# Side-chain replacements in a minibinder against a YqcC-like protein

The target is a YqcC-like domain-containing protein from Enterobacterales, and the sequence used here may represent one domain of it.

Target sequence: MTPEQLITQRLEQVEAVLREHDLWQSTPPDPSAFDSREPFCLDTLEPLQWLQWVLIPRMHALIAARHPLPQNFAVAPYYEVALVPDQPGVAPLLLTLRQLDALLKDAAV

The site combines helices and loops, with aromatic and aliphatic side chains bordered by charged groups and exposed backbone. The binder is an 82-residue miniprotein with three helices.

Starting binder sequence: PSPEERRYFLRWMADLARAAPPPDIMEAFKEQFLEARRRLVEEYGDDAAEVKRRARAKMRAFFARHEDRIRAHERELLRALQ

The two are predicted to dock like this:
């Protein structure tokens, strides 16, 4: 499988884990929340909002367009700190995010 | 790709680059904050909202201390794509 296909699978797994554990949200954040200048939109978005409404759709769009993916990019350490470890769904989510980070590191030349 | 498509790609990369610091900063963040979170839970664990609020403030302060490197990383990613 190509790196892009493997990354797509991991993004789909993130969504599936979130849906399975009732963490996938139906209502998007206010559009102004995305104007944040802080990492992960820390001042305007909860951790799972940034994951669902920024990371997943932006990565899918870049892959669909055949655009190069970000280099020097990692998200799992943020979620390891920000999420409650014993909440249902968090363990499989963190595993999937670590796999995503590894694929993005391997895709970088 | 059309000029319109290029603008979308740049915006989408900017959204990711602005929002995520470089991996070495993220590893330092994790190392510092696993212990800090444990201490907050020990001290304020009866009040989950307080733990969350204090942890968030500490995370924002950490990234503010690294602002110059985070902005340089964002500029590097965006320049390389143009």
């Amino acid at each position: 499988m190509t790196p892009e296909q493997l990354i797509t699978q991991r993004l789909e797994q993130v969504e599936a884990v979130l849906r399975e554990h009732d963490l996938w949200q139906s209502t998007p954040p206010d559009p102004s929340a995305f104007d944040s200048r802080e990492p992960f939109c820390l001042d305007t978005l909860e951790p799972l909002q940034w994951l669902q409404w920024v990371l997943i759709p932006r990565m899918h769009a870049l892959i669909a367009a055949r655009h190069p993916l970000p280099q020097n990019f990692a998200v799992a350490p943020y979620y390891e700190v920000a999420l409650v470890p014993d909440q249902p769904g968090v363990a499989p989510l963190l595993l999937t995010l670590r796999q995503l980070d590894a694929l993005l590191k391997d895709a970088a030349v | 790709p059309s000029p319109e498509e290029r603008r979308y790609f740049l915006r989408w990369m900017a959204d990711l680059a602005r929002a995520a610091p470089p991996p070495d900063i993220m590893e330092a963040f994790k190392e510092q904050f696993l212990e800090a979170r444990r201490r907050l839970v020990e001290e304020y664990g009866d009040d989950a909202a307080e733990v969350k609020r204090r942890a968030r403030a500490k995370m924002r302060a950490f990234f503010a201390r690294h602002e110059d490197r985070i902005r340089a990383h964002e500029r590097e990613l965006l320049r390389a794509l143009q």

All structures here are computed, and every effect on binding is a prediction drawn from them rather than a measurement.

In the starting model, binder helix 1 lies along the target helix carrying Arg58 and Leu62. Binder helix 2 crosses the target stretch from Pro77 to Val81, and binder helix 3 follows the target loop from Arg37 to Glu46. Each step is compared with the baseline, the best design up to that point, and replacements are carried forward only when the variant ranks above it.

## Helices 1 and 2, around target Arg58 and Val81

Step 1, D15L, is predicted to be tolerated, with no gain over the baseline. Asp15 in binder helix 1 forms a salt bridge with target Arg58, whereas leucine rests against the same arginine. Elsewhere, binder Leu16 loses contact with target Met59, while binder Met59 and Phe63 reach target Val81 and Phe40, respectively. Arginine has a nonpolar stem as well as a charged tip, so added packing may offset the lost charge pairing. Asp15 stays.

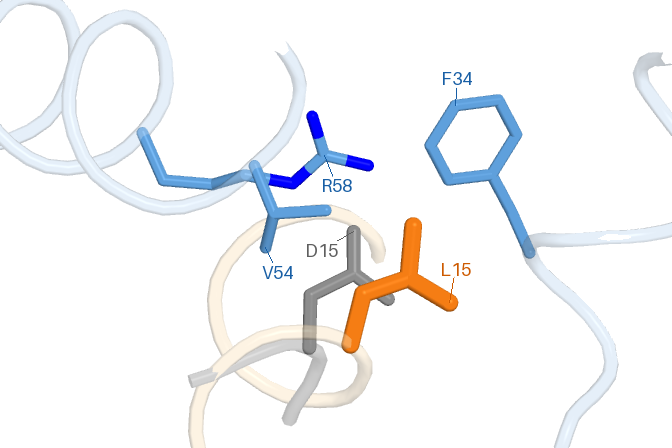
D15L is shown beside target Phe34, Val54 and Arg58, with the old side chain in gray, the new one in orange and target residues in blue. Dashes in these pictures mark polar contacts in a single prediction; the description keeps to bonds found in a majority of the models.

With F33G in step 2, the design is expected to be a stronger binder and becomes the baseline. Phe33 in binder helix 2 sits against target Val81, which glycine scarcely reaches. With the ring gone, however, binder Leu34 and Met59 both meet that valine, and binder Arg18 gains a hydrogen bond to the backbone of target Ser36. Glycine usually costs a helix some stability, so a plausible reading is that the ring obstructs a closer fit and that the space is worth this cost.

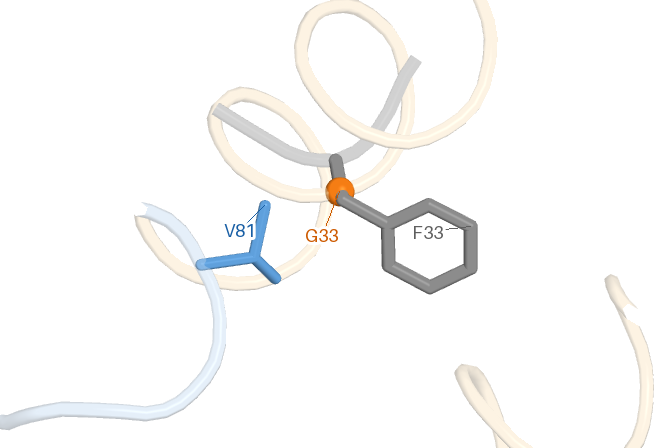
F33G is shown with target Val81.

Step 3 introduces E27R, and the predicted effect is neutral. Neither glutamate nor arginine at this position in binder helix 2 keeps up a contact with the target, which may be why reversing the charge matters so little. Binder Arg37 loses its hydrogen bond to the backbone of target Leu83 without evident cost. The baseline keeps Glu27.

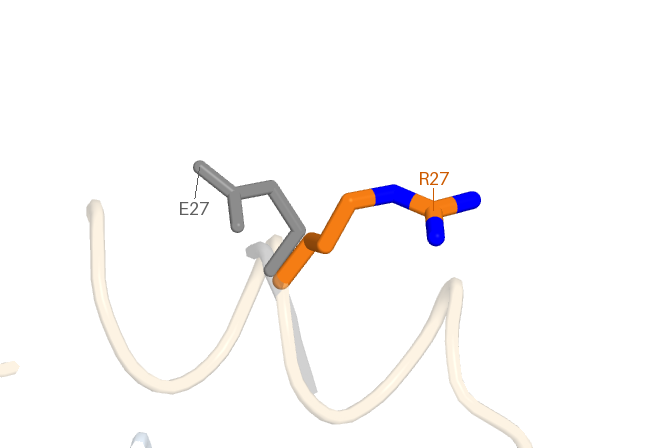
E27R is shown on the binder, with no target residue near enough to draw.

Step 4 pairs F29Y with M59V and comes out behind in the prediction, so neither is kept. In binder helix 2, Tyr29 preserves the phenylalanine's contacts with target Pro77, Tyr78 and Val81 and adds a hydrogen bond to the Tyr78 backbone. In binder helix 3, Met59 spans target Leu42, Val81 and Ala82, but the shorter valine reaches only Leu42. Binder Arg56 also trades its salt bridge with target Glu46 for a hydrogen bond to target Tyr78.

The penalty could come from placing a hydroxyl in a tight interface, or from valine's shorter reach and poorer fit to a helix. The pair does not separate these causes, but it shows that added hydrogen bonds need not improve a design.

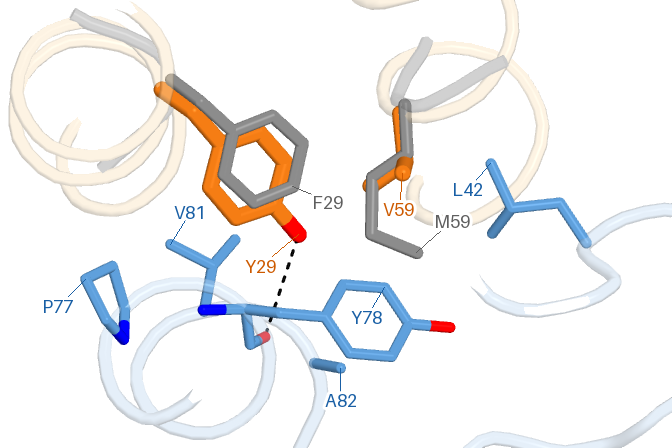
F29Y and M59V are shown among target Leu42, Pro77, Tyr78, Val81 and Ala82.

## The target loops and the surface beside Val81

P21D and R71M, combined in step 5, leave predicted binding about where it was. Pro21, in the binder loop after helix 1, lies against target Pro39, while aspartate only grazes target Phe40 and Asn72. Arg71 in binder helix 3 donates a hydrogen bond to the backbone of target Arg37, and methionine finds no lasting partner. Binder Arg18 also loses its bond to target Ser36, and binder His73 disengages from target Asn72. The contacts do not explain why these losses cost so little. The baseline is unchanged.

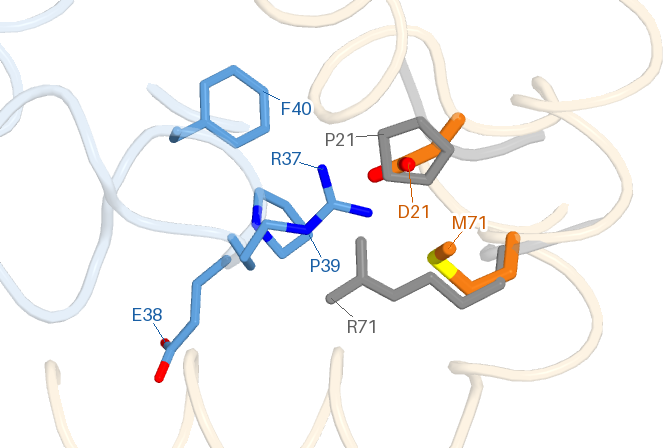
P21D and R71M are shown with target Arg37, Glu38, Pro39 and Phe40.

Step 6, G33W, is predicted to be severely damaging, and Gly33 stays. Tryptophan restores direct contact with target Val81, but the hydrogen bonds from binder Arg18 to the target Ser36 backbone and from binder Arg37 to the target Leu83 backbone disappear. Both aromatic residues tried here rank below glycine, although both touch the valine more. This suggests that bulk at binder position 33 keeps the rest of the interface from seating well.

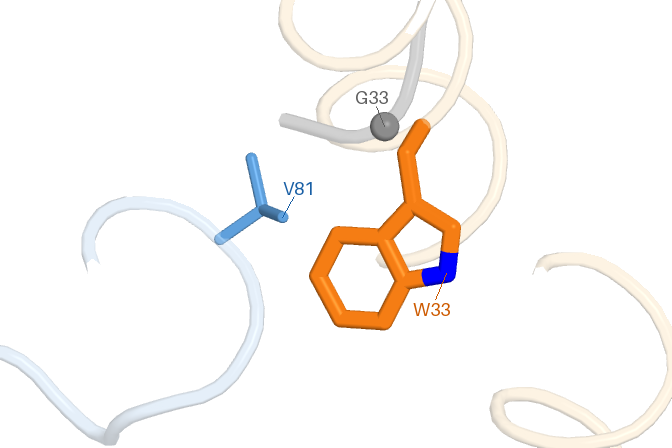
G33W is shown next to target Val81.

In step 7, L77K comes out level with the baseline in the prediction and is not retained. Leu77, late in binder helix 3, leans on target Gln71, and lysine hydrogen-bonds to that residue's backbone instead. Binder His73 loses its bond to the target Asn72 backbone, and binder Leu81 parts from target His67. This edge of the site appears to accept either a nonpolar or a polar contact.

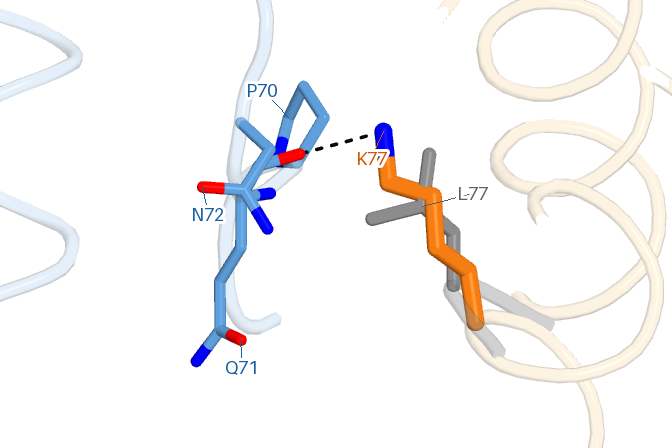
L77K is shown alongside target Pro70, Gln71 and Asn72.

## Along helix 3

The replacement in step 8, R56F, is predicted to be tolerated but no better. Binder Arg56 touches target Leu42, hydrogen-bonds to the backbone of Leu42 and Leu45, and forms a salt bridge with target Glu46. Phenylalanine gives up the polar interactions and lies against target Leu42 and Pro47. Binder Arg37 also loses its bond to target Leu83, and binder Met59 its contact with target Leu42. Polar groups must shed water to pair up, so nonpolar packing may be worth about as much here. Arg56 remains.

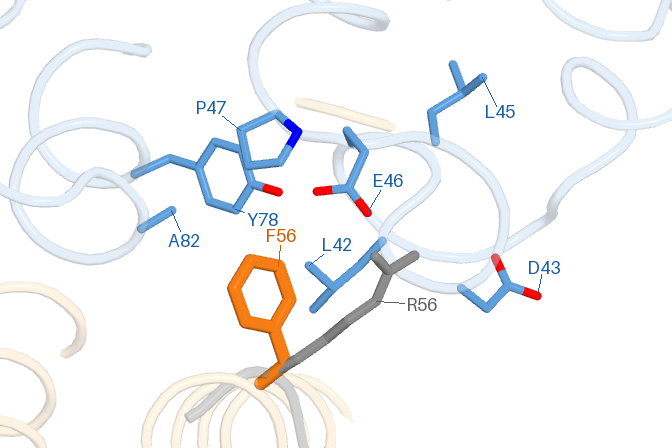
R56F is shown with target residues including Leu42, Leu45, Glu46 and Pro47.

For A55L and L81A together, in step 9, the predicted effect is positive, and both enter the baseline. Binder Ala55 has no persistent target contact, whereas leucine extends to target Val81. Near the binder's C terminus, shortening Leu81 to alanine largely removes its contact with target His67. Binder Asp15 also settles against target Arg58, and binder Arg37 gains a hydrogen bond to the target Glu80 backbone. Fuller burial of target Val81 is an appealing explanation, although neither replacement is tested alone.

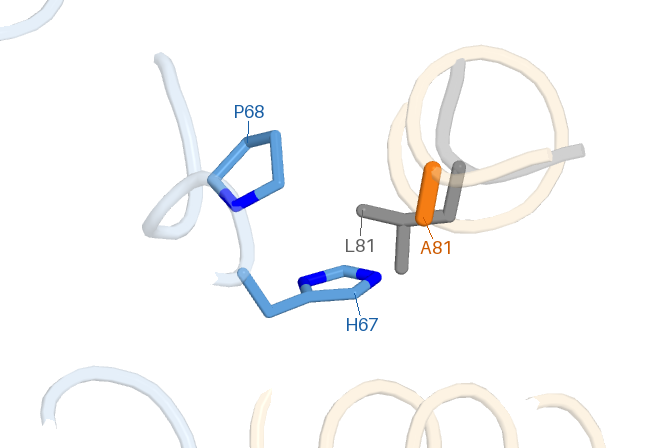
L81A is shown with target His67 and Pro68.

Step 10 makes R60K and H73N, with little net effect on predicted binding. Binder Arg60 forms a salt bridge with target Glu38 and lies across target Leu42 and Asp43, all of which lysine merely brushes. Binder Asn73 keeps the histidine's hydrogen bond to the target Asn72 backbone and exchanges packing against that residue for another hydrogen bond. A loss and a gain may cancel, or both may be small. Neither replacement is adopted.

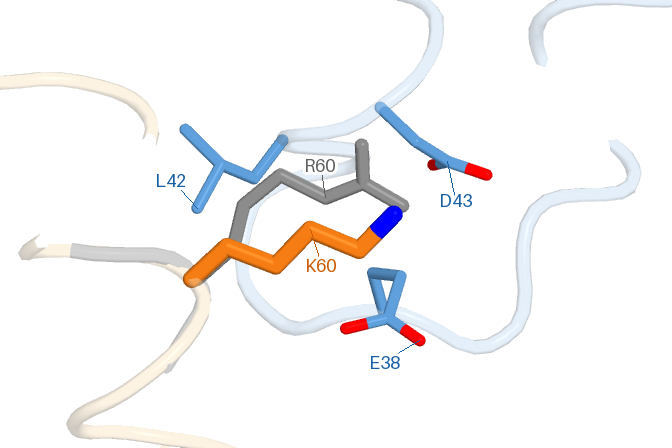
R60K is shown beside target Glu38, Leu42 and Asp43.

## Helix 1 and the target surface around Pro77

Step 11 applies E27R to the current baseline, and the prediction is again essentially unchanged. Binder Glu27 now makes glancing contact with target Pro77, while arginine has no stable partner. The same outcome in two backgrounds suggests that this position contributes little to the interface, and glutamate stays.

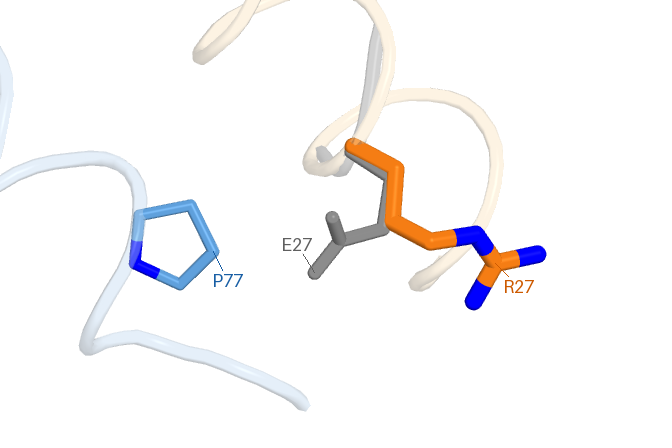
E27R is shown near target Pro77.

The variant in step 12, carrying W12I and K30H, is expected to bind about as well as the baseline and does not displace it. Trp12 in binder helix 1 covers target Arg58, Ala61 and Leu62, and the smaller isoleucine lets go of Ala61. In binder helix 2, His30 keeps the lysine's contacts with target Pro77 and Glu80 and hydrogen-bonds to the glutamate. Binder Met13 picks up target His67, while binder Leu16 loses target Met59 and Pro70, and binder Pro23 loses target Ala74. The new side chains may preserve enough of the original packing to absorb these shifts.

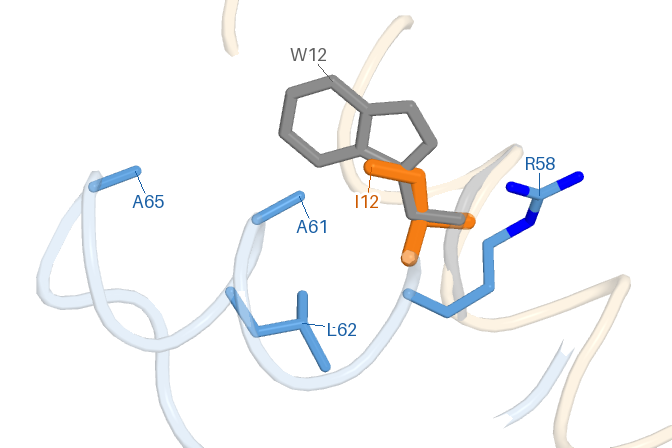
W12I is shown against target Arg58, Ala61, Leu62 and Ala65.

Step 13 combines F9Y and M59N, a pair predicted to be tolerated without benefit, so it is set aside. Binder Phe9 touches target Ala65 and His67, and tyrosine retains only His67. Binder Asn59 gives up most of the methionine's contact with target Leu42, Val81 and Ala82. Binder Pro23, Arg56 and Phe63 also lose packing against target Ala74, Leu42 and Phe40, respectively.

These contacts do not account for the even result. It cautions against blaming step 4 on the loss of binder Met59 alone, although binder Leu55 is now present and might make the methionine less necessary.

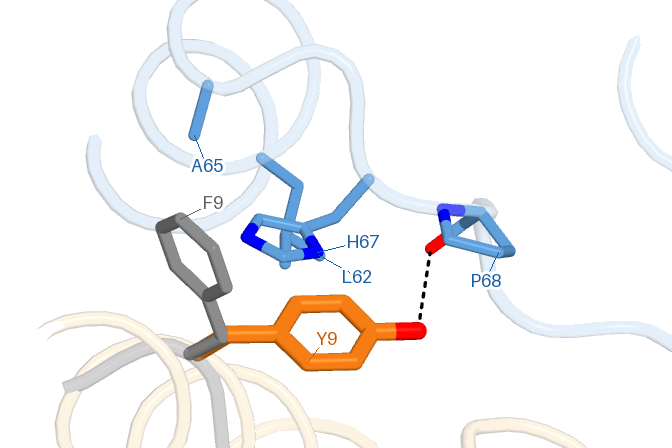
F9Y is shown with target Leu62, Ala65, His67 and Pro68.

R18K, in step 14, comes out neither ahead nor behind in the prediction. Arg18 in binder helix 1 hydrogen-bonds to the backbone of target Phe34 and Ser36, and lysine does the same. Contact with target Arg37 is lost, while binder Leu77 gains contact with target Pro70. Either long, positively charged donor seems able to serve these backbone carbonyls. The baseline keeps arginine.

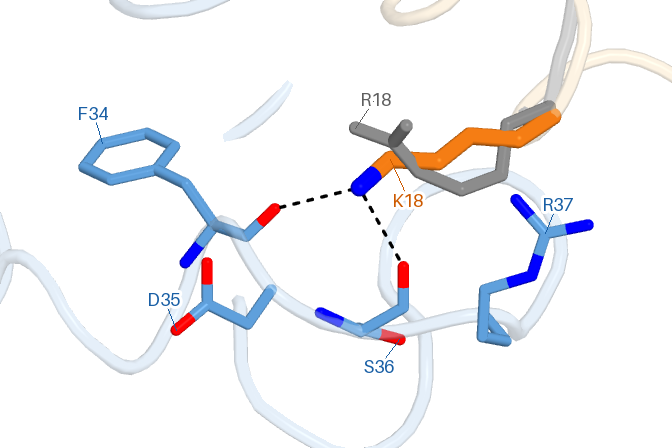
R18K is shown beside target Phe34, Asp35, Ser36 and Arg37.

Step 15, P3E, has no appreciable predicted effect and is not carried forward. At the start of binder helix 1, neither proline nor glutamate engages the target, which fits the outcome. A new contact between binder Ala19 and target Phe40 brings no evident advantage.

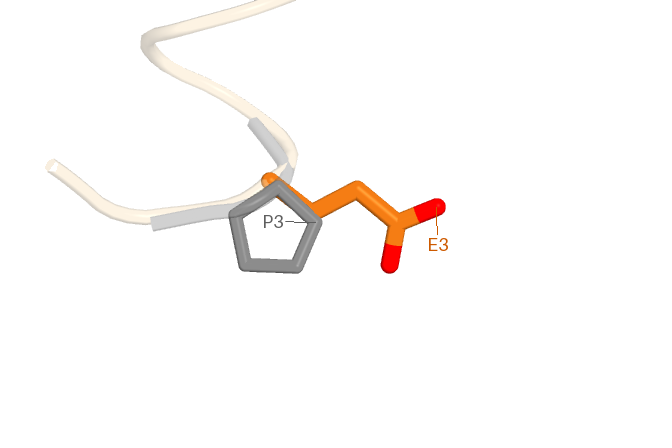
P3E is shown on the binder, with no target residue close enough to include.

In step 16, F9L with P21L is predicted to be advantageous, and this variant becomes the baseline. Binder Leu9 keeps the phenylalanine's contacts with target Ala65 and His67. In the binder loop, Pro21 touches target Pro39 and Phe40, and leucine retains only Pro39. Elsewhere, binder Met13, Ala19 and Phe63 gain contact with target His67, Phe40 and Tyr78, respectively, while binder Pro23, Met26 and Phe29 lose target Ala74, Tyr78 and Pro77.

A smaller side chain at position 9 or a loop freed from proline's constraint might let the helices settle differently. The contacts offer no clear explanation, and the credit belongs to the pair.

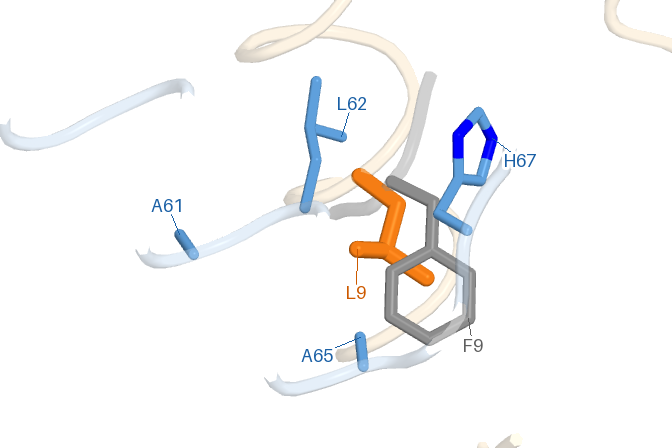
F9L is shown with target Ala61, Leu62, Ala65 and His67.

Step 17 makes K30N, and its predicted effect is neutral. Binder Lys30 lies against target Pro77 and Glu80 and forms a salt bridge with the latter. Asparagine still touches Pro77 and hydrogen-bonds to its backbone and to Glu80, which may compensate for the lost charge pair. Lys30 is retained.

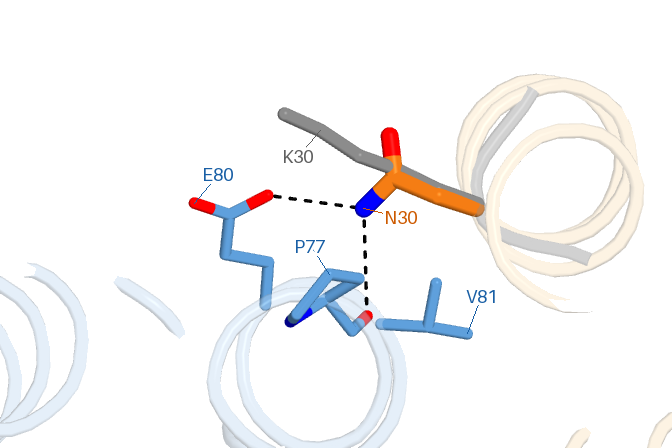
K30N is shown beside target Pro77, Glu80 and Val81.

## The interface as a whole

The best design of the series is the baseline from step 16, carrying F9L, P21L, F33G, A55L and L81A. It comes out far ahead of the starting design in the prediction, and its interface is modeled with confidence.

Final binder sequence: PSPEERRYLLRWMADLARAALPPDIMEAFKEQGLEARRRLVEEYGDDAAEVKRRLRAKMRAFFARHEDRIRAHERELLRAAQ

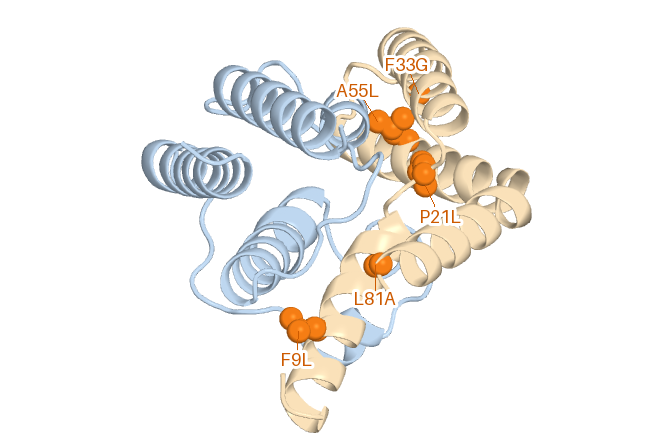
The whole final complex is shown with the target in pale blue, the binder in pale orange and the side chains that differ from the start as orange spheres.

The predictions favor a binder that surrounds target Val81 with nonpolar side chains while leaving it room. Binder Phe29, Leu34, Leu55 and Met59 supply that surface, and Gly33 appears to supply the space. Further packing comes from binder Leu16 against target Trp50, Leu55 and Phe73, binder Met26 against target Phe40 and Pro77, and binder Phe63 against target Pro39, Phe40, Leu42 and Tyr78. Those positions are never varied, so their preference for sizable hydrophobic residues is inferred from the models. Leucines at binder positions 9 and 21 are favored as a pair, as are Leu55 and Ala81.

Around this center, the modeled binder offers hydrogen-bond donors to the target backbone from Arg18 and Arg37, and positive charges to target Glu38, Glu46 and Glu80. Much of this rim looks adaptable: the binder tolerates leucine at 15, lysine at 18 or 77, asparagine at 30 and phenylalanine at 56, each without predicted gain. The predictions disfavor binder Tyr29 combined with Val59 and, most clearly, a bulky aromatic residue at binder position 33.